# Recognizing a mixed surface on polyhydroxyalkanoic acid synthase

The site on bacterial polyhydroxyalkanoic acid synthase posed a problem of mixed chemistry. A helical surface placed hydrophobic side chains beside a lysine, while a neighboring loop presented carboxylates and exposed backbone. The binder, a nanobody, had to cover nonpolar surface without stranding polar groups away from water.

Target sequence: MHIQVPYKHSKDKLDAYNKTKSIITSDYFNQWDVEVEIECAEEHPRIIVQGSGFRLQVNFEETSCEAYLELGLKYKLFQGIIEKKITNELSRKL

Starting nanobody: QVQLQESGGGLVQAGGSLRLSCAASGSTSSLRIYGWYRQAPGKQRELVAVIFRSIAQYADSVKGRFTISRDNAKNTVYLQMDSLRPEDTAVYYCNAATAYLSPEDYWGQGTQVTVSS

Computed backbone of the complex, before any changes:
């Protein structure tokens, strides 16, 4: 699944990356009792969130962030809810 | 360790209802995601309904007819099945899991549901 979020409040891709990095934290997922590993790579810039049964990769391009979500079988039925939450969270901040 | 025990299966006429129960026992405090799966003869096991915390989702084939719910005090998950059809005939399995990176994932033994036309 692919989500595109155009920048509205960010100067550039690095600014969007830093804002997103402050949102997508282990504490954010812990409030849902979900354990993840998060890889932040400023040089792209890119953020990867890996949980058991899902993977979220966010690439920050010139004018938009591009989120790619992979869901395992157990989470597949939640795709619409997760997509909406990601889109709303990022659109509000970026 | 966790054990899951399904009950409530049986034979029912088309248009009828059944309520499946799945009782969880053992070290259940870390379980977060509960689901009902079904497997018809010669078919792959499919996810029917899932509940995470209070959020329930359904396969399109059962939406509006089936309801998943959980009683936290009893560590029990239910599947209320209404307006049953012959194509709902399957063995129904309860599944419960943690949401950790090294996940714990538990299955019940299954309960047969047979819907006659």
């Amino acid at each position: 699944m692919h989500i595109q979020v155009p920048y509205k409040h960010s100067k550039d891709k690095l600014d969007a990356y830093n804002k997103t990095k402050s949102i997508i934290t282990s504490d954010y997922f812990n409030q849902w009792d979900v354990e993840v590993e998060i890889e932040c790579a400023e040089e792209h810039p890119r953020i990867i969130v890996q949980g058991s049964g899902f993977r979220l990769q966010v690439n920050f391009e010139e004018t938009s962030c591009e989120a790619y979500l992979e869901l395992g079988l157990k989470y597949k039925l939640f795709q619409g809810i997760i997509e909406k939450k990601i889109t709303n969270e990022l659109s509000r901040k970026l | 360790q966790v054990q899951l025990q399904e009950s409530g299966g049986g034979l029912v006429q088309a248009g009828g209802s059944l309520r499946l129960s799945c009782a969880a026992s053992g070290s259940t405090s870390s379980l977060r995601i509960y689901g009902w799966y079904r497997q018809a003869p010669g078919k792959q096991r499919e996810l029917v309904a899932v509940i995470f915390r209070s959020i329930a989702q359904y396969a399109d084939s059962v939406k509006g007819r089936f309801t998943i719910s959980r009683d936290n005090a009893k560590n029990t998950v239910y599947l209320q099945m209404d307006s049953l059809r012959p194509e709902d005939t399957a063995v129904y399995y309860c599944n419960a899991a943690t949401a950790y990176l090294s996940p714990e994932d538990y299955w019940g033994q299954g309960t047969q549901v047979t819907v006659s036309s």

All structures, gains and losses described here were computed, not measured. Residues are numbered sequentially along each chain, without an antibody numbering scheme. Each variant was built on and compared with the reference, the best design up to that point.

## 1. Y100F and D105G

The predicted effect of Y100F with D105G, both in CDR3, was strongly negative. Binder Tyr100 had only grazed the target, whereas Asp105 had formed a salt bridge with target Lys74. Glycine cannot supply that charge, but the variant could not be placed reliably, leaving the cause open.

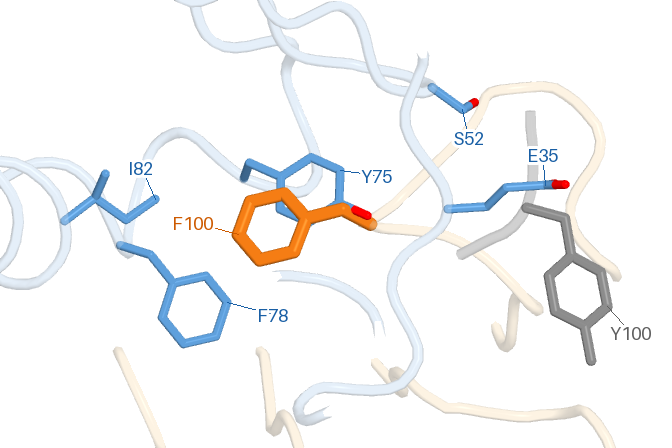
Y100F overlaid on the earlier pose near target Glu35 and Ser52, with the old side chain gray, the new one orange and target residues blue. Each close-up shows one of several predicted models, with close polar atoms joined by dashes; the text goes by what most predictions agree on, which may be fewer bonds.

## 2. N95D and Y100F

Pairing N95D with Y100F was expected to reduce affinity sharply. Binder Asn95, in CDR3, had lain at the fringe of target Lys74, where an acid might seem suitable. No dependable pose emerged, and the marginal original contacts did not explain the loss.

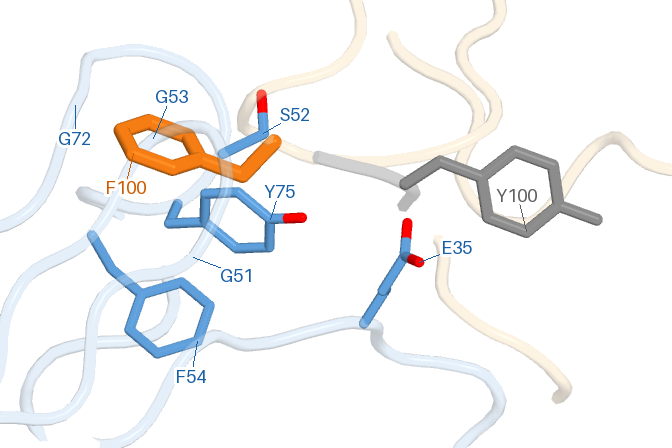
Y100F overlaid on the earlier pose near target Glu35, Ser52 and Tyr75.

## 3. R53G and Q57E

The CDR2 mutations R53G and Q57E were predicted to be deleterious. Binder Arg53 had rested against target Trp32 and hydrogen-bonded to the Gln31 backbone, while Gln57 had met target Leu77, Phe78 and Ile81. The new pose was uncertain, although removing one side chain and putting a charge against hydrophobic surface were both plausible costs.

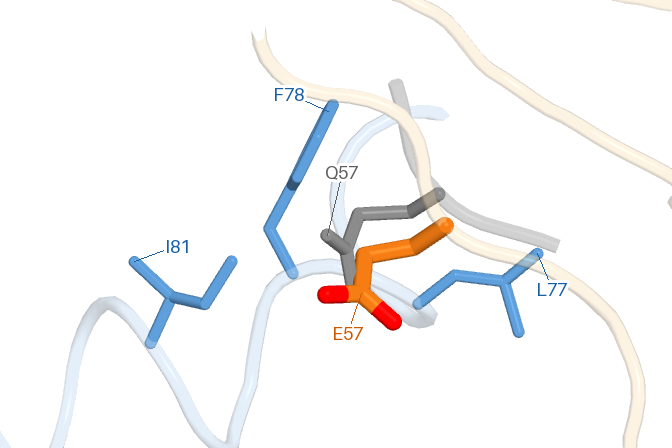
Q57E beside target Leu77, Phe78 and Ile81.

## 4. R53S and Q57K

For R53S with Q57K, the predicted effect was negative. Binder Ser53 still touched target Trp32 but lacked the bond to Gln31. Lys57 hydrogen-bonded to the target's Leu77 backbone and retained Ile81, giving up Phe78. The nanobody shifted, and its framework residues Tyr37 and Leu47 left target Leu73; new contacts elsewhere apparently did not compensate.

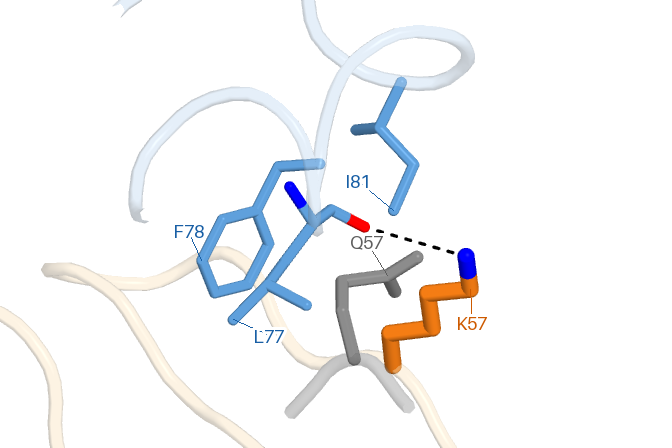
Q57K beside target Leu77, Phe78 and Ile81.

## 5. R32L and D105E

R32L in CDR1, together with D105E, was predicted to be highly deleterious. Binder Arg32 and Asp105 had formed salt bridges with target Asp33 and Lys74, respectively. Leucine removed one charge and glutamate extended the reach of the other, but without a trustworthy pose their effects could not be separated.

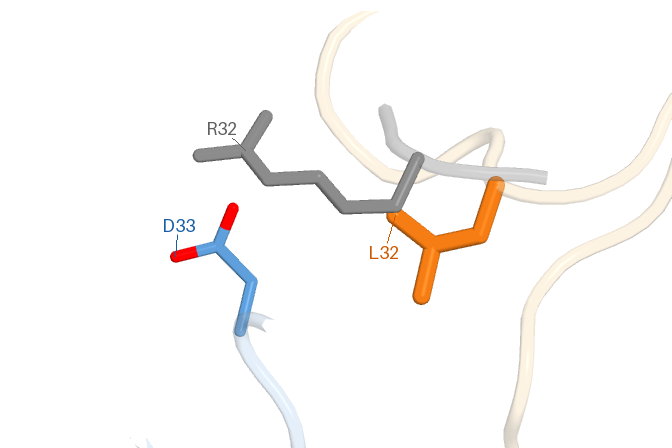
R32L beside target Asp33.

## 6. R53N and Y100L

A large reduction in affinity was expected from R53N with Y100L, and the complex could not be modelled with confidence. Asparagine shortened the binder side chain that had reached target Gln31 and Trp32. Leucine, like phenylalanine before it, offered no polar group near target Glu35, a possible mismatch.

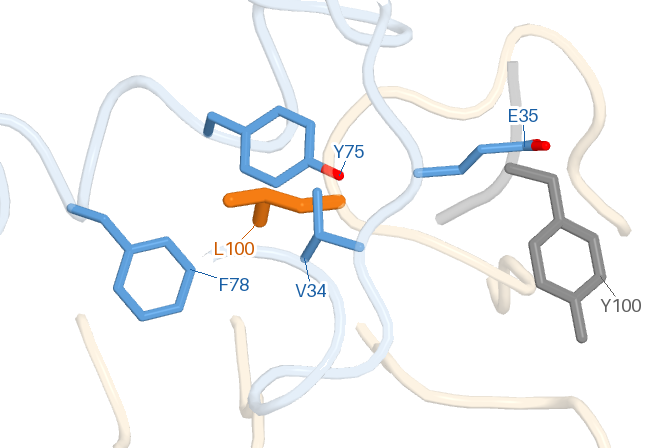
Y100L overlaid on the earlier pose near target Val34 and Glu35.

## 7. Y34V and T98S

Y34V in CDR1 and T98S in CDR3 were predicted to be beneficial, and this variant became the reference. Neither binder position had contacted the target consistently. Val34 still did not, but the backbone of Ser98 now hydrogen-bonded to target Lys74. That lysine lost its contacts with binder Ala97 and Asp105, and binder Leu47 left target Leu73. The smaller side chains may have let the loops settle differently, since the contacts alone showed no clear gain.

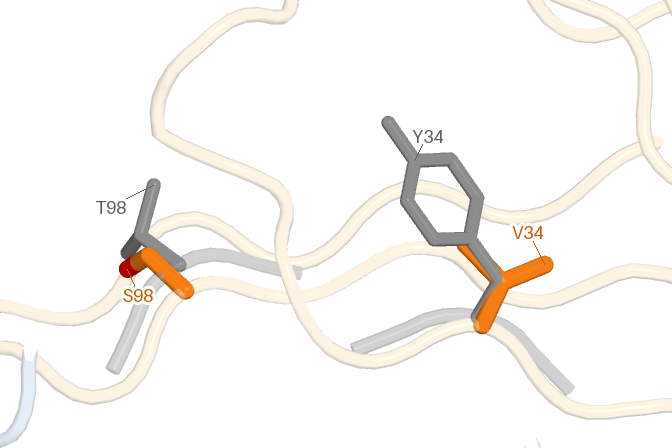
T98S and Y34V, with no target residue close enough to be drawn.

## 8. I33N and F52L

The combination of I33N in CDR1 and F52L in CDR2 had a strongly negative predicted effect. Binder Ile33 had lain against target Lys74 and Tyr75, and Phe52 against target Val34 and Phe78. Both replacements offered less hydrophobic surface, a likely liability, though no reliable pose was available to confirm it.

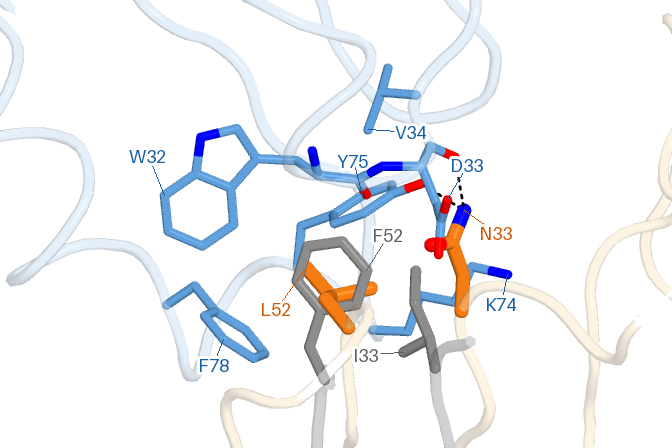
I33N and F52L near target Val34, Lys74, Tyr75 and Phe78.

## 9. V50K and Y100R

V50K with Y100R was expected to reduce affinity. In CDR2, binder Val50 had nestled against target Leu77 and Phe78. Lys50 retained Phe78 and hydrogen-bonded to the target backbone at Leu73 and Lys74, but lost Leu77, while binder Tyr37 parted from Leu73. Arg100 lay against target Glu35 without forming a salt bridge. The cost of burying a lysine may have outweighed its new bonds.

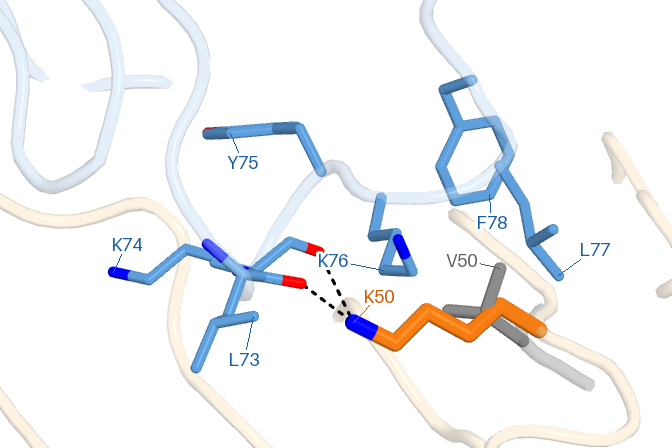
V50K beside target Leu73, Lys74, Leu77 and Phe78.

## 10. R53N and Y100R

The predicted effect of R53N with Y100R was positive, and both were carried forward. In the reference, binder Arg53 had contacted target Gln31 and Trp32 and paired with Asp33; Asn53 merely brushed Trp32. Arg100 now supplied a salt bridge to Asp33 and rested against Glu35, both of which tyrosine had only skimmed. Each mutation had appeared in a poorer variant, suggesting that context mattered: arginine at 100 may have suited the acidic loop best once Arg53 no longer competed for it.

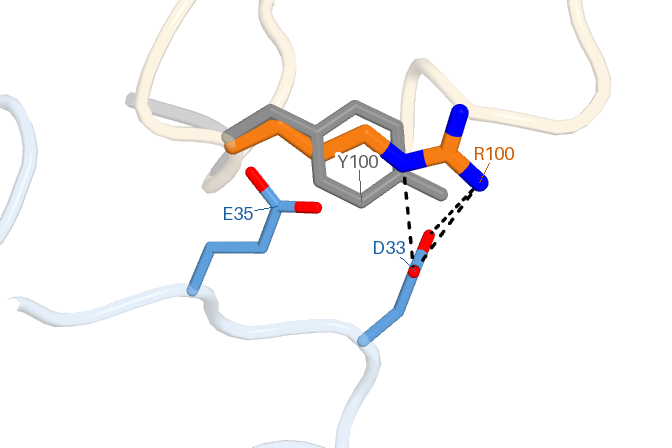
Y100R beside target Asp33 and Glu35.

## 11. F52I and Y58W

F52I and Y58W, both in CDR2, were predicted to be markedly deleterious. Binder Phe52 had spanned target Val34, Tyr75 and Phe78, whereas isoleucine reached only the aromatic residues. Trp58, like the tyrosine it replaced, stayed at the margin of target Leu77. Poorer filling at position 52 was a plausible contributor.

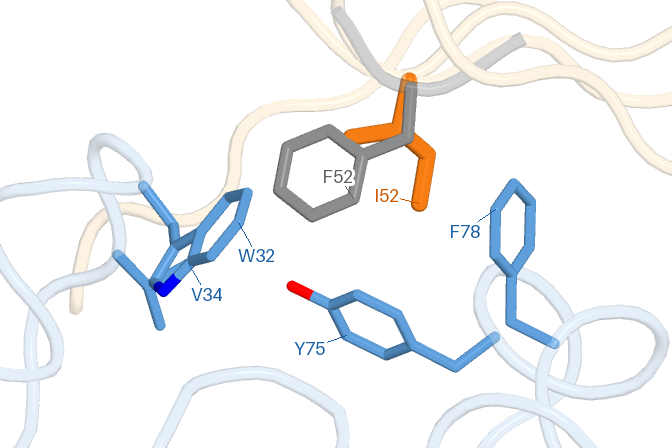
F52I among target Trp32, Val34, Tyr75 and Phe78.

## 12. F52V and L101K

Affinity was expected to fall steeply with F52V and L101K. Binder Val52 touched target Trp32 and Phe78 but lost Val34 and Tyr75. In CDR3, Lys101 preserved the contact and backbone hydrogen bond with target Glu35, yet abandoned Val36, Glu37 and Gly51. Despite the nearby acids, this spot appeared to suit leucine's branched hydrocarbon better than a positive charge.

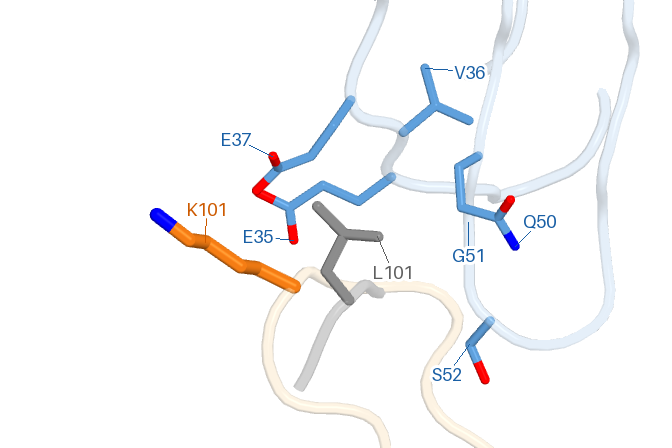
L101K near target Glu35, Val36, Glu37 and Gly51.

## 13. V50I and L101Y

For V50I with L101Y, the predicted effect was strongly negative, and no credible pose was found. Both mutations enlarged binder residues already in close contact, Val50 with target Leu77 and Phe78, and Leu101 with target Glu35 through Glu37. Crowding was possible at either position.

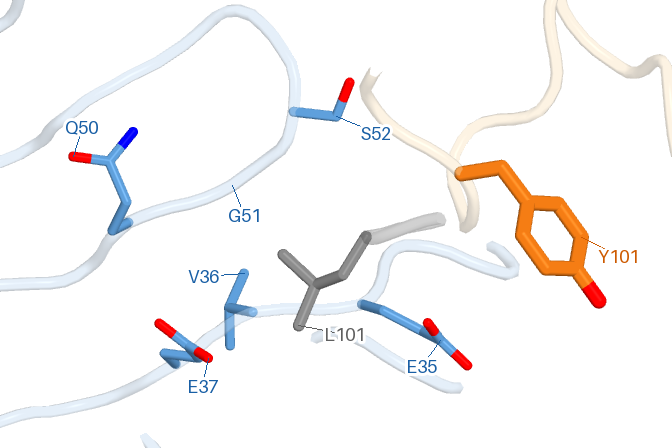
L101Y overlaid on the earlier pose near target Glu35, Val36, Glu37 and Gly51.

## 14. S30H and F52I

S30H in CDR1, combined with F52I, was predicted to be deleterious. Binder His30 approached target Asp33 only loosely, as serine had, and Ile52 again lost target Val34. The milder decline than in variant 11 suggested that the accompanying mutation also mattered.

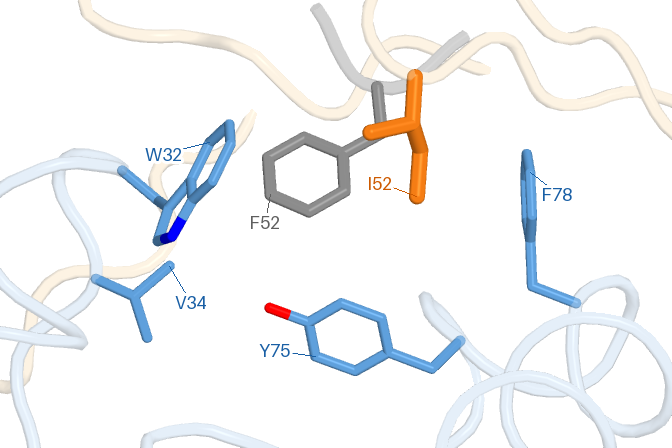
F52I among target Trp32, Val34, Tyr75 and Phe78.

## 15. T28I and I33Y

The CDR1 mutations T28I and I33Y were expected to enhance affinity, and both entered the reference. Binder position 28 had no persistent target contact before or after. Tyr33 kept isoleucine's contacts with target Lys74 and Tyr75 and added a hydrogen bond to the Lys74 backbone. Binder Asn95 and Asp105 engaged that lysine as Ser98 released it, and Asn53 bonded to the target's Trp32 backbone. Tyrosine's combination of ring and hydroxyl offered a likely explanation, although it was not tested alone.

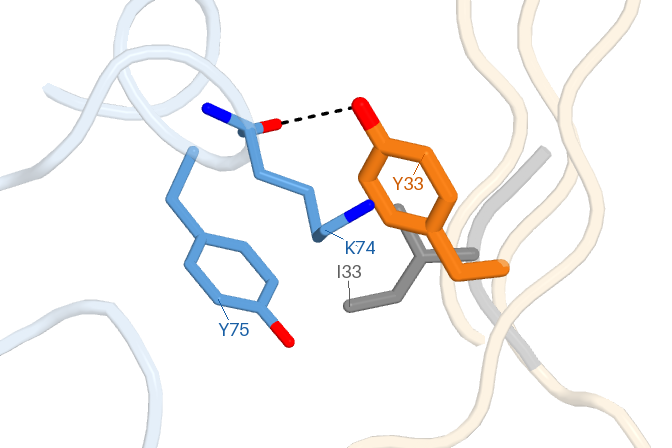
I33Y beside target Lys74 and Tyr75.

## 16. V50K and P103G

A large negative effect was predicted for V50K with P103G, whose pose remained unresolved. Lysine again brought charge to the binder position facing target Leu77 and Phe78. Binder Pro103 had scarcely reached target Ser52, but glycine may have loosened CDR3.

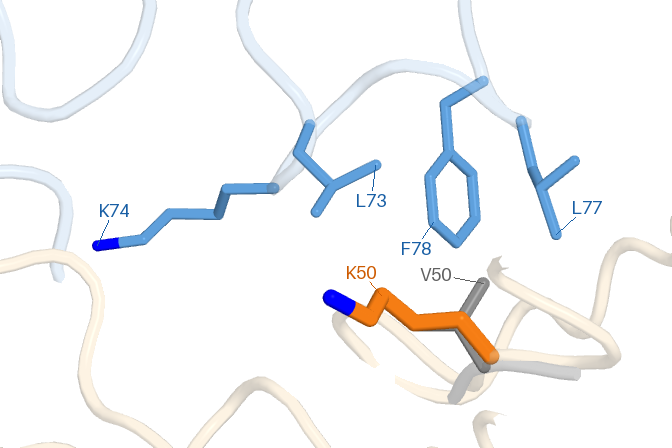
V50K near target Leu73, Lys74, Leu77 and Phe78.

## What the site favored

Variant 15 was the best design, carrying T28I, I33Y, Y34V, R53N, T98S and Y100R. It was predicted to be far better than the starting nanobody, with a confidently modelled interface.

Final nanobody: QVQLQESGGGLVQAGGSLRLSCAASGSISSLRYVGWYRQAPGKQRELVAVIFNSIAQYADSVKGRFTISRDNAKNTVYLQMDSLRPEDTAVYYCNAASARLSPEDYWGQGTQVTVSS

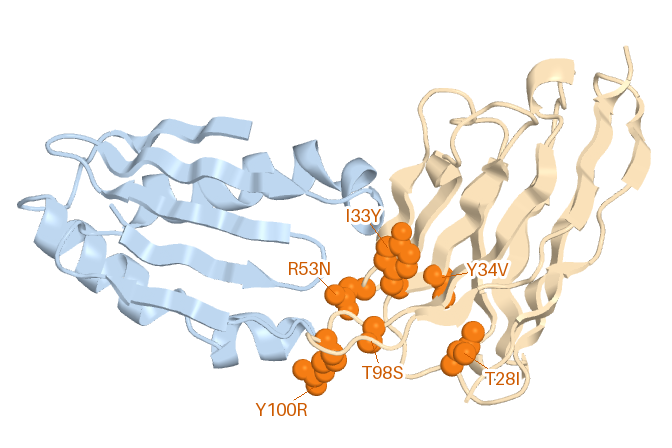
The final complex, with the target pale blue, the binder pale orange and side chains that differ from the start shown as orange spheres.

On the target's helical surface, the predictions favored a compact hydrophobic residue at binder position 50 and phenylalanine at 52, together covering Tyr75, Leu77 and Phe78. Binder Tyr37, Leu47, Ile55 and an uncharged Gln57 completed this patch. Target Lys74 was best accommodated by binder Tyr33, Asn95 and Asp105, combining ring contact, hydrogen bonding and opposite charge.

Along the acidic loop, the predictions favored binder Arg32 and Arg100 against target Asp33, with neutral Asn53 nearby. The backbones of binder Ala99 and Leu101 bonded to target Glu35, and the leucine covered adjacent surface.

Mutations were always paired, so individual preferences remained inferences. With that caution, the predictions argued against charge at binder positions 50 and 57, smaller aliphatic residues at 52, nonpolar residues at 100, and lysine or a bulky ring at 101.